# Designing a minibinder against a hemerythrin-like protein

Our target is a hemerythrin-like domain-containing protein from Rhodospirillales.

Target sequence: MQDGQAEMDGEHRIQVGLIAALERALEAGASADEVRALVEQLLDFTDVHFMSEMVLMRFAAYPDIGGHETEHDRLMEQLRRIQAGFDLGDSDVMMAESQVLRHLLVEHIRTHDLLFSQFMSTQAAPA

Starting minibinder: DKDFIKKEESIIKKMKKLKKPILKFLALLKSGDSSDPIVIKLEKEVVKLIKDFHKYVSDIFKDQ

Computed backbone of the complex, before any changes:
């Protein structure tokens, strides 16, 4: 989770932490209630975080807001697959989809969110 | 650890307060005129709330 993300904001730390907590809960055979709570927290936190990013990108007139939105939709689809696995009671599916989400999220942070952060740094420095 | 769990819970609780203003703005933006002064004013208010939240989270993780 620390693959060169020099100034990852704290919200990304929470997202990654919730994914890791879900993975640990699944590995430990945690109760359905514990797993449900983690899935709901991950989904709600990620949704609000992505919406907040879109608001900031719009406000800053970020040139590649569309590409970022496409990546957010892709990540939200992974979350829906995790939720579907929970609804079916299929912990193997949940683990597999959680690991895919973790990988895609880390790559999203490393590439797309870093580029937005760099854009903001160049725009904010003269102002 | 217990300190991390408390920080996580605090951040999640604070994020919850952010949700309604964001949803209100996005709904108005989708259904309304983005040049409307009311929409523009709400945008500035929501951006400030988001930036204040980012500072809150940043301060928590800096152990300051």
């Amino acid at each position: 989770m620390q693959d060169g993300q020099a100034e990852m904001d704290g919200e990304h730390r929470i997202q990654v932490g919730l994914i890791a907590a879900l993975e640990r809960a699944l590995e430990a055979g945690a109760s359905a209630d514990e797993v449900r709570a983690l899935v709901e927290q991950l989904l709600d936190f990620t949704d609000v975080h992505f919406m907040s990013e879109m608001v900031l990108m719009r406000f800053a007139a970020y040139p590649d807001i569309g590409g970022h939105e496409t990546e957010h939709d892709r990540l939200m689809e992974q979350l829906r697959r995790i939720q579907a696995g929970f609804d079916l009671g299929d912990s193997d599916v949940m683990m597999a989809e959680s690991q895919v989400l973790r990988h895609l999220l880390v790559e999203h942070i490393r590439t797309h969110d870093l580029l937005f952060s760099q854009f903001m740094s160049t725009q904010a420095a003269p102002a | 650890d217990k300190d991390f769990i408390k920080k996580e819970e605090s951040i999640i609780k604070k994020m919850k307060k952010l949700k309604k203003p964001i949803l209100k703005f996005l709904a108005l933006l989708k259904s309304g005129d983005s040049s409307d002064p009311i929409v523009i004013k709400l945008e500035k208010e929501v951006v400030k709330l988001i930036k204040d939240f980012h500072k809150y989270v940043s301060d928590i993780f800096k152990d300051q």

Every structure and every change in binding we discuss is a prediction, and none has been measured.

## Around the target's Met51 and Phe59

We begin with Ile22→Tyr/Leu23→Ala/Val47→Asp. In the starting binder, our reference for now, Ile22 rests against the target's Met51 and Ser52, Leu23 against Met51, and Val47 against Phe59. Computed binding goes down sharply. Tyr22 reaches more of the target, but the salt bridge from binder Glu43 to target Arg58 disappears. Asp47 puts a charge against an aromatic ring, which may be costly, though we cannot separate the swaps.

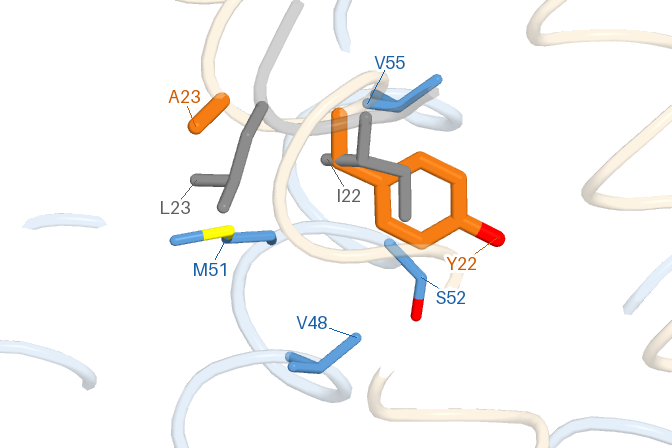
Ile22→Tyr/Leu23→Ala near target Val48, Met51, Ser52 and Val55, with old side chains gray, new ones orange and target residues blue. Each close-up shows one of several predicted models, with close polar atoms joined by dashes; only those that persist from model to model count as bonds in the text.

Next, take Ser34→Gln/Glu43→Gln/Phe53→Gln. Ser34, in the binder's loop, grazes the target's Arg58. On the second helix, Glu43 pairs with that arginine and touches Phe59, while Phe53 leans on target Glu11. The predicted effect is about neutral, so the reference stays. Gln43 keeps its Phe59 contact without the salt bridge, and binder His54 loses its hydrogen bond to Glu11. Neither bond appears indispensable.

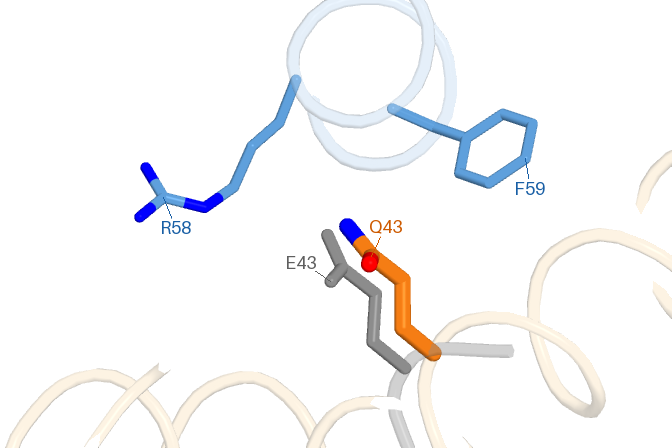
Glu43→Gln beside the target's Arg58 and Phe59.

What about Ile22→Thr/Leu23→Trp/Glu43→Ile? This replaces two residues lying on the target's Met51, along with the partner of its Arg58. The variant comes out far behind in the prediction. The binder cannot be placed reliably, so there are no contacts to explain why.

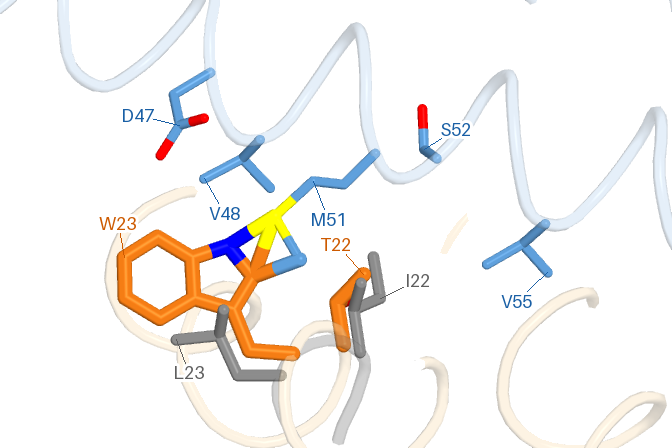
Ile22→Thr/Leu23→Trp around target Val48, Met51 and Ser52.

Leu23→Met/Val47→Ile changes side chains that meet the target's Met51 and Phe59, respectively. It is predicted to bind worse. Both new residues are hydrophobic and keep the same partners, so the contacts leave the loss unexplained. Perhaps shape matters here too.

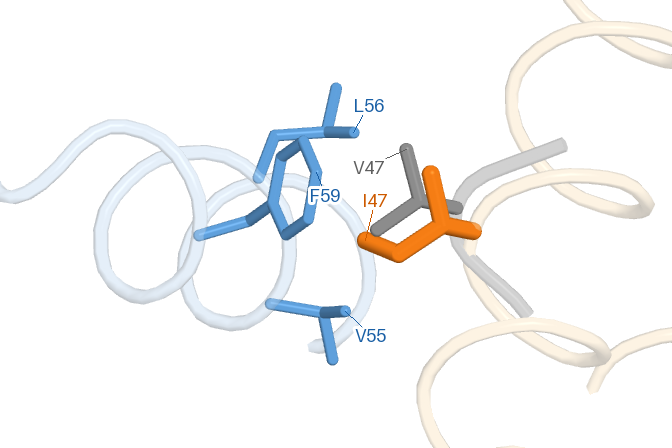
Val47→Ile with the target's Val55, Leu56 and Phe59.

Now consider Met15→Phe/Phe25→Tyr/Val47→Pro. Met15 nestles among the target's Phe45, Val48 and His49, while Phe25 touches its Val55 and Val47 its Phe59. The predicted effect is strongly negative, and no dependable bound structure emerges. Proline cannot donate a backbone hydrogen bond, so a disrupted second helix is one plausible cause.

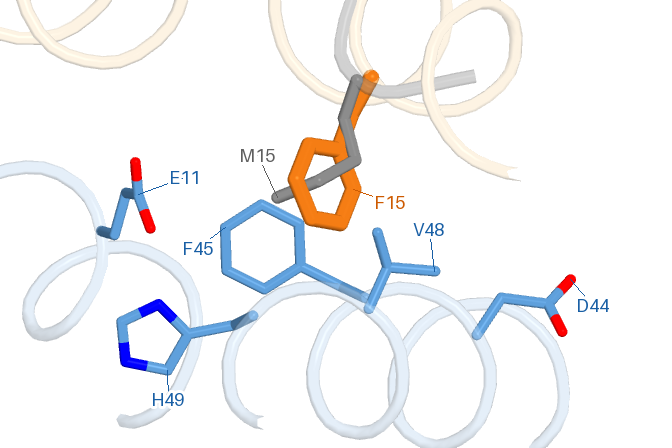
Met15→Phe among target Phe45, Val48 and His49.

In Glu43→Arg/Val47→Thr/Ile50→Val, we change the binder's contacts with target Arg58 and Phe59, plus Ile50, which spans target Ser52, Val55 and Leu56. Computed binding goes down steeply. The binder's position becomes uncertain, so we can only guess: arginine may repel Arg58, and the other swaps remove hydrophobic surface.

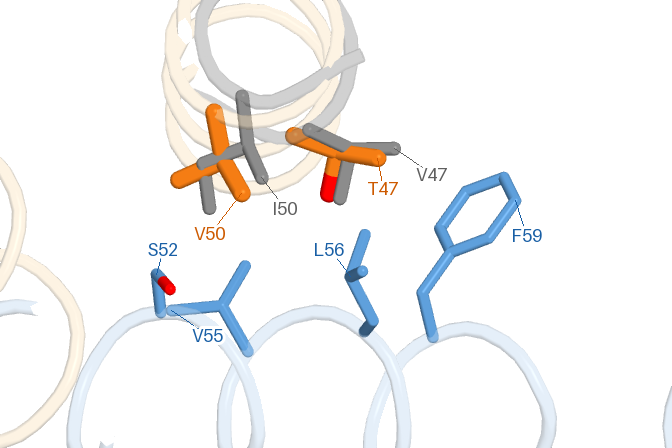
Val47→Thr/Ile50→Val facing target Ser52, Val55, Leu56 and Phe59.

## Across the middle of the interface

Our next variant is Phe25→Tyr/Ile50→Lys. Both old residues touch the target's Val55, and Ile50 also meets Ser52 and Leu56. It comes out roughly level in the prediction and is not kept. Tyr25 stays on Val55, while Lys50 forms a salt bridge with target Glu11 and a hydrogen bond with Ser52. Lysine's long stem still touches Leu56, and its charged tip may repay the packing it gives up.

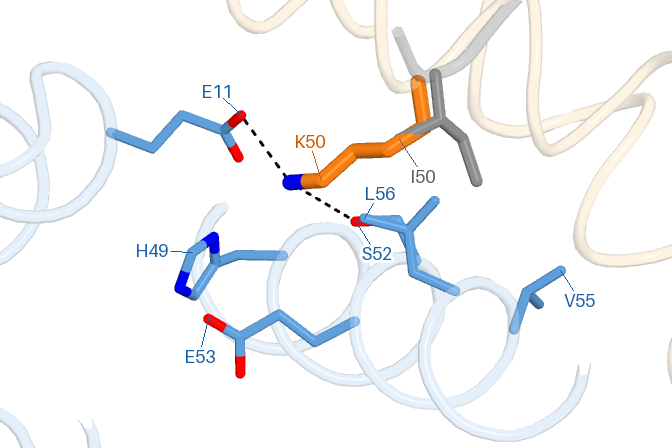
Ile50→Lys with target Glu11, Ser52 and Leu56.

Glu43→Tyr/His54→Tyr replaces the salt-bridge partner of the target's Arg58 and a hydrogen-bond partner of its Glu11. This variant is predicted to bind far worse. Yet Tyr43 hydrogen-bonds to the target backbone at Arg58 and Phe59, and Tyr54 spreads over Glu7, Glu11, Ser52 and Leu56. The bulky rings may fit poorly despite touching more surface.

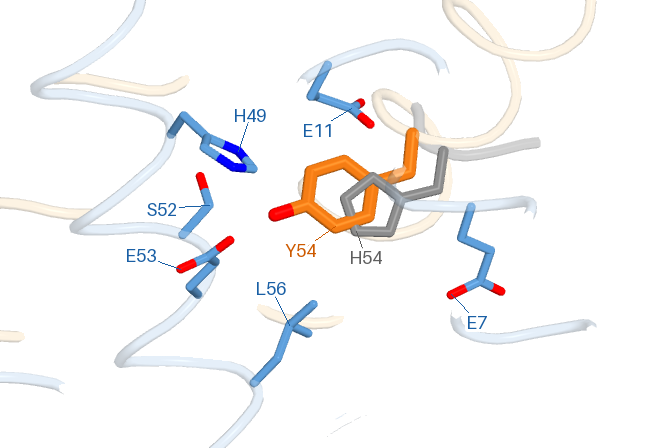
His54→Tyr amid the target's Glu7, Glu11, Ser52 and Leu56.

With Leu23→His/Ile50→Val, we alter the leucine on target Met51 and the isoleucine on Ser52, Val55 and Leu56. Computed binding goes down. His23 still meets Met51, but the shorter Val50 no longer reaches Val55. Both swaps may weaken hydrophobic packing without adding a polar bond in return.

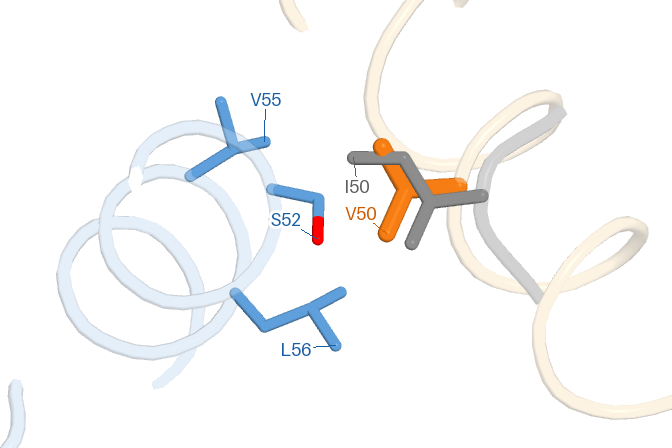
Ile50→Val opposite target Ser52, Val55 and Leu56.

On the first helix, we try Glu8→Lys/Met15→Phe. Glu8 touches the target's Ile14, and Met15 its Phe45, Val48 and His49. The predicted effect is negative. Lys8 adds contact with target Leu18 and a hydrogen bond to Gln41, and Phe15 retains methionine's neighbors. These contacts show no clear cause, although a rigid ring may fit less easily than flexible methionine.

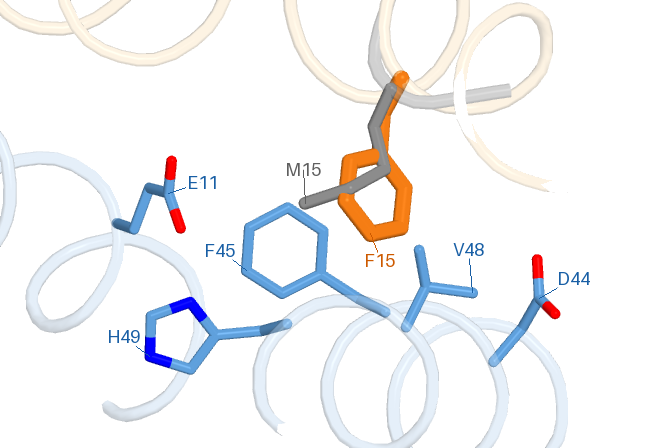
Met15→Phe beside the target's Phe45, Val48 and His49.

Then comes Glu43→Tyr/Lys44→Ile. Glu43 pairs with target Arg58, while Lys44 only brushes Phe59. The variant falls far behind in the prediction. Tyr43 again bonds to the target backbone, and Ile44 finds no lasting partner. Both Tyr43 variants fare badly whereas the Gln43 variant holds level, which suggests a problem with bulk more than lost charge, though tyrosine is never tested alone.

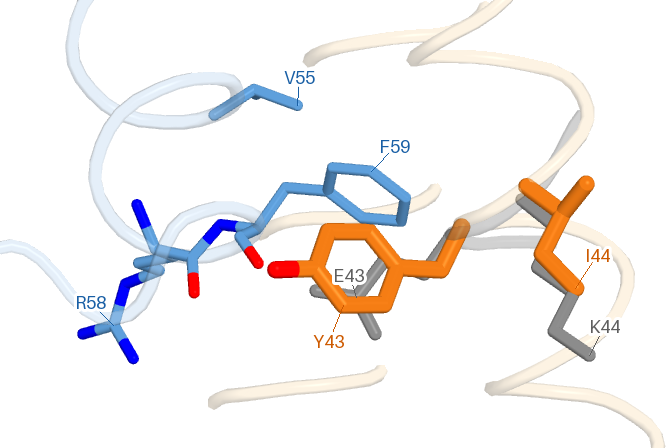
Glu43→Tyr/Lys44→Ile near target Val55, Arg58 and Phe59.

Phe25→Met/Leu26→Phe changes neighbors that rest on the target's Val55 and Met51, respectively. Computed binding is essentially unchanged, and we keep the reference. Met25 holds on to Val55, while Phe26 shifts to target Met54 and Val55. This patch seems to accept more than one hydrophobic arrangement.

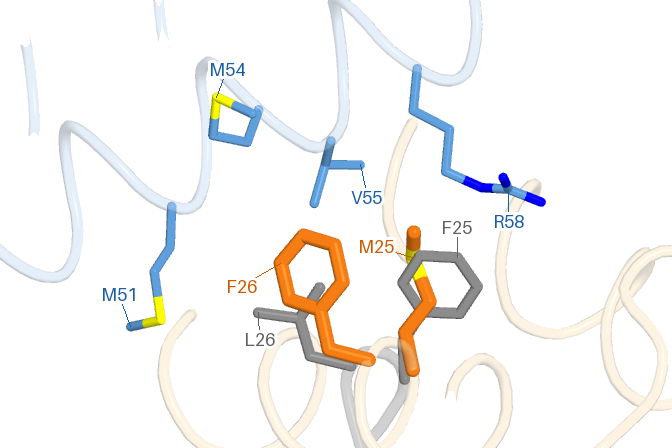
Phe25→Met/Leu26→Phe against target Met51, Met54 and Val55.

## Along the target's Glu7 to Ile14

Now take Phe53→His/His54→Ala. Both old residues touch the target's Glu11, with His54 supplying a hydrogen bond. The variant comes out ahead in the prediction and becomes our reference. His53 now makes the bond to Glu11, and Ala54 settles against target Glu7. A polar ring probably suits the glutamate better than phenylalanine does, and alanine may ease crowding, but the credit belongs to the pair.

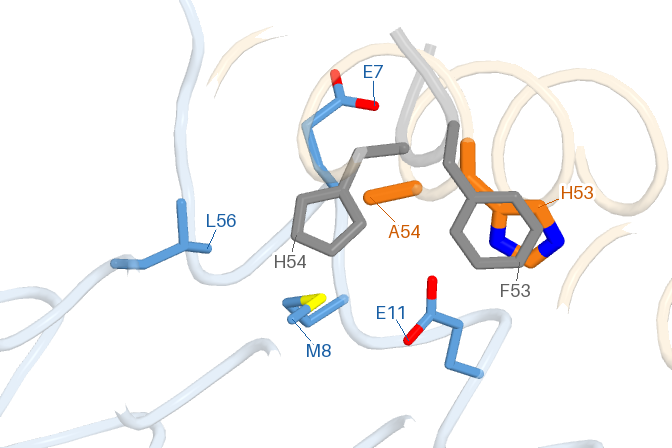
Phe53→His/His54→Ala by the target's Glu7 and Glu11.

On that background comes Lys16→His/Lys51→Met/Val57→Asn. Lys16 skims the target's Asp44, Lys51 lies on its Leu56, and Val57 covers its Gly10 and Glu11. Computed binding goes down, so these swaps are dropped. His16 and Asn57 gain hydrogen bonds to Asp44 and Glu11, and the binder's new Met51 reaches target Met1. However, Asn57 leaves Gly10, and surface hydrogen bonds, which compete with water, may not make up for that.

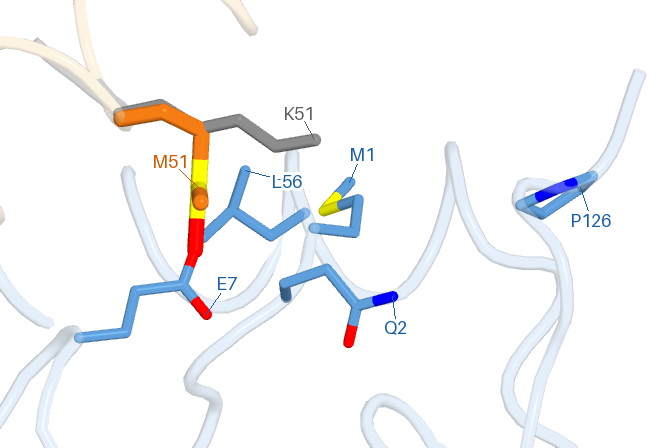
Lys51→Met with target Met1, Glu7 and Leu56.

Consider Phe4→Trp/Val57→Ala/Phe61→Leu. Phe4 has no consistent partner, Val57 sits over the target's Gly10 and Glu11, and Phe61 over its Gly10, Arg13 and Ile14. Computed binding goes up, making this the reference. Trp4 still has no regular contact, Ala57 stays on Gly10, and Leu61 keeps the old partners while gaining a backbone hydrogen bond to Arg13. Smaller nonpolar side chains may let the helices sit closer, though no swap is isolated.

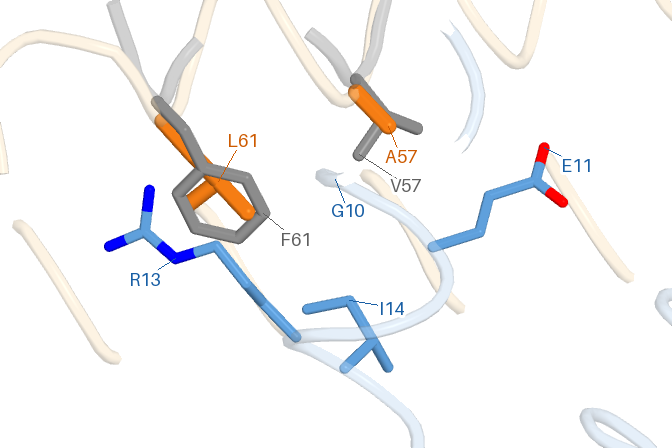
Val57→Ala/Phe61→Leu over target Gly10, Glu11, Arg13 and Ile14.

Ile22→Ser/Leu61→Asp replaces the isoleucine on target Met51 and Ser52 and the leucine on Gly10, Arg13 and Ile14. The predicted effect is large and negative. Ser22 retains only Met51, Asp61 scarcely reaches Arg13, and binder Glu43 loses its salt bridge. Removing hydrophobic support at separate sites probably loosens the whole interface.

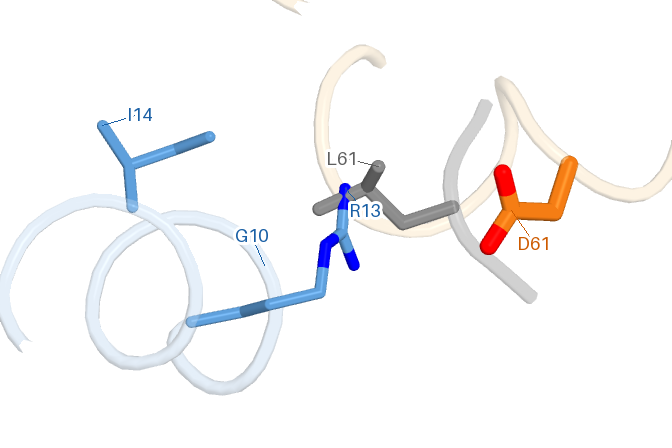
Leu61→Asp near the target's Gly10, Arg13 and Ile14.

In Met15→Ala/Ser58→Asn, the old methionine touches target Glu11, Phe45, Val48 and His49, and the serine lightly meets Ala6, Glu7, Asp9 and Gly10. The variant is predicted to bind about as well as the reference, which stays. Ala15 keeps only Phe45, while Asn58 hydrogen-bonds to the target backbone at Glu7 and Gly10. A gain may offset a loss, or neither swap may matter much.

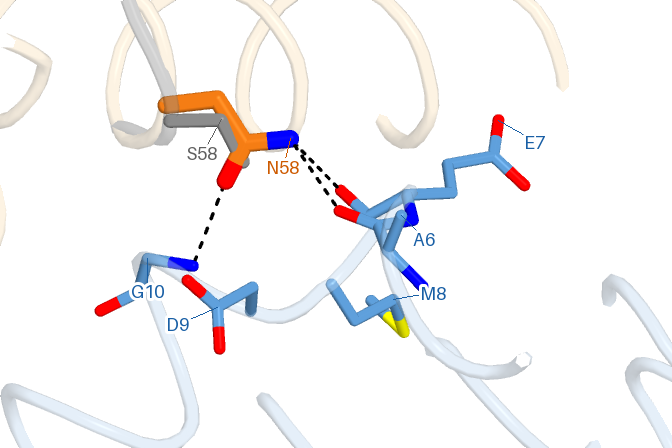
Ser58→Asn alongside target Ala6 through Gly10.

## The whole interface

The best design carries Phe4→Trp/Phe53→His/His54→Ala/Val57→Ala/Phe61→Leu. It is predicted to bind better than the start, and its interface is modelled with confidence.

Final sequence: DKDWIKKEESIIKKMKKLKKPILKFLALLKSGDSSDPIVIKLEKEVVKLIKDHAKYASDILKDQ

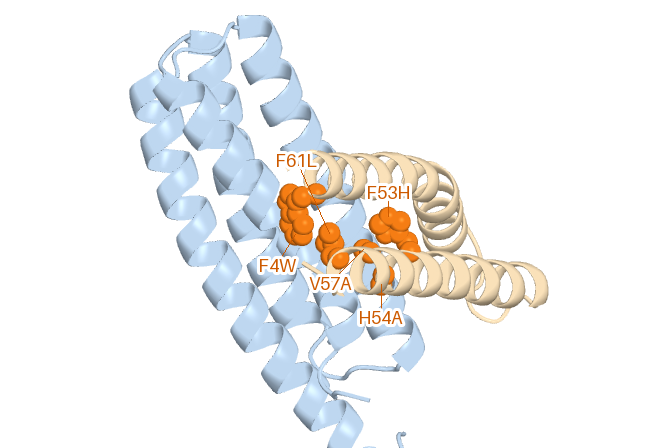
The final complex, with the target pale blue, the binder pale orange and side chains that differ from the start as orange spheres.

So what does this target want? With the caution that every swap comes in company, the predictions favor a broad hydrophobic face. Binder Ile11, Ile12 and Met15 gather around the target's Phe45. Binder Ile22, Leu23, Phe25 and Leu26 cover its Met51 and Val55, and Val47 meets its Phe59. Salt bridges from binder Lys19 and Glu43 to target Asp44 and Arg58 flank that face, although glutamine seems acceptable at 43. Positions 25 and 26 tolerate other large, mostly nonpolar residues, and 50 accepts isoleucine or a lysine that reaches target Glu11.

Opposite the target's Glu7 to Ile14, the predictions favor a compact binder surface: histidine at 53 to bond with Glu11, alanines at 54 and 57, and leucine at 61.

They disfavor variants with small polar residues at binder positions 22 or 61, tyrosine, isoleucine or arginine at 43, phenylalanine at 15, or any replacement tried for Val47. Above all, they favor keeping the hydrophobic face intact, since extra contacts alone often fail to raise computed binding.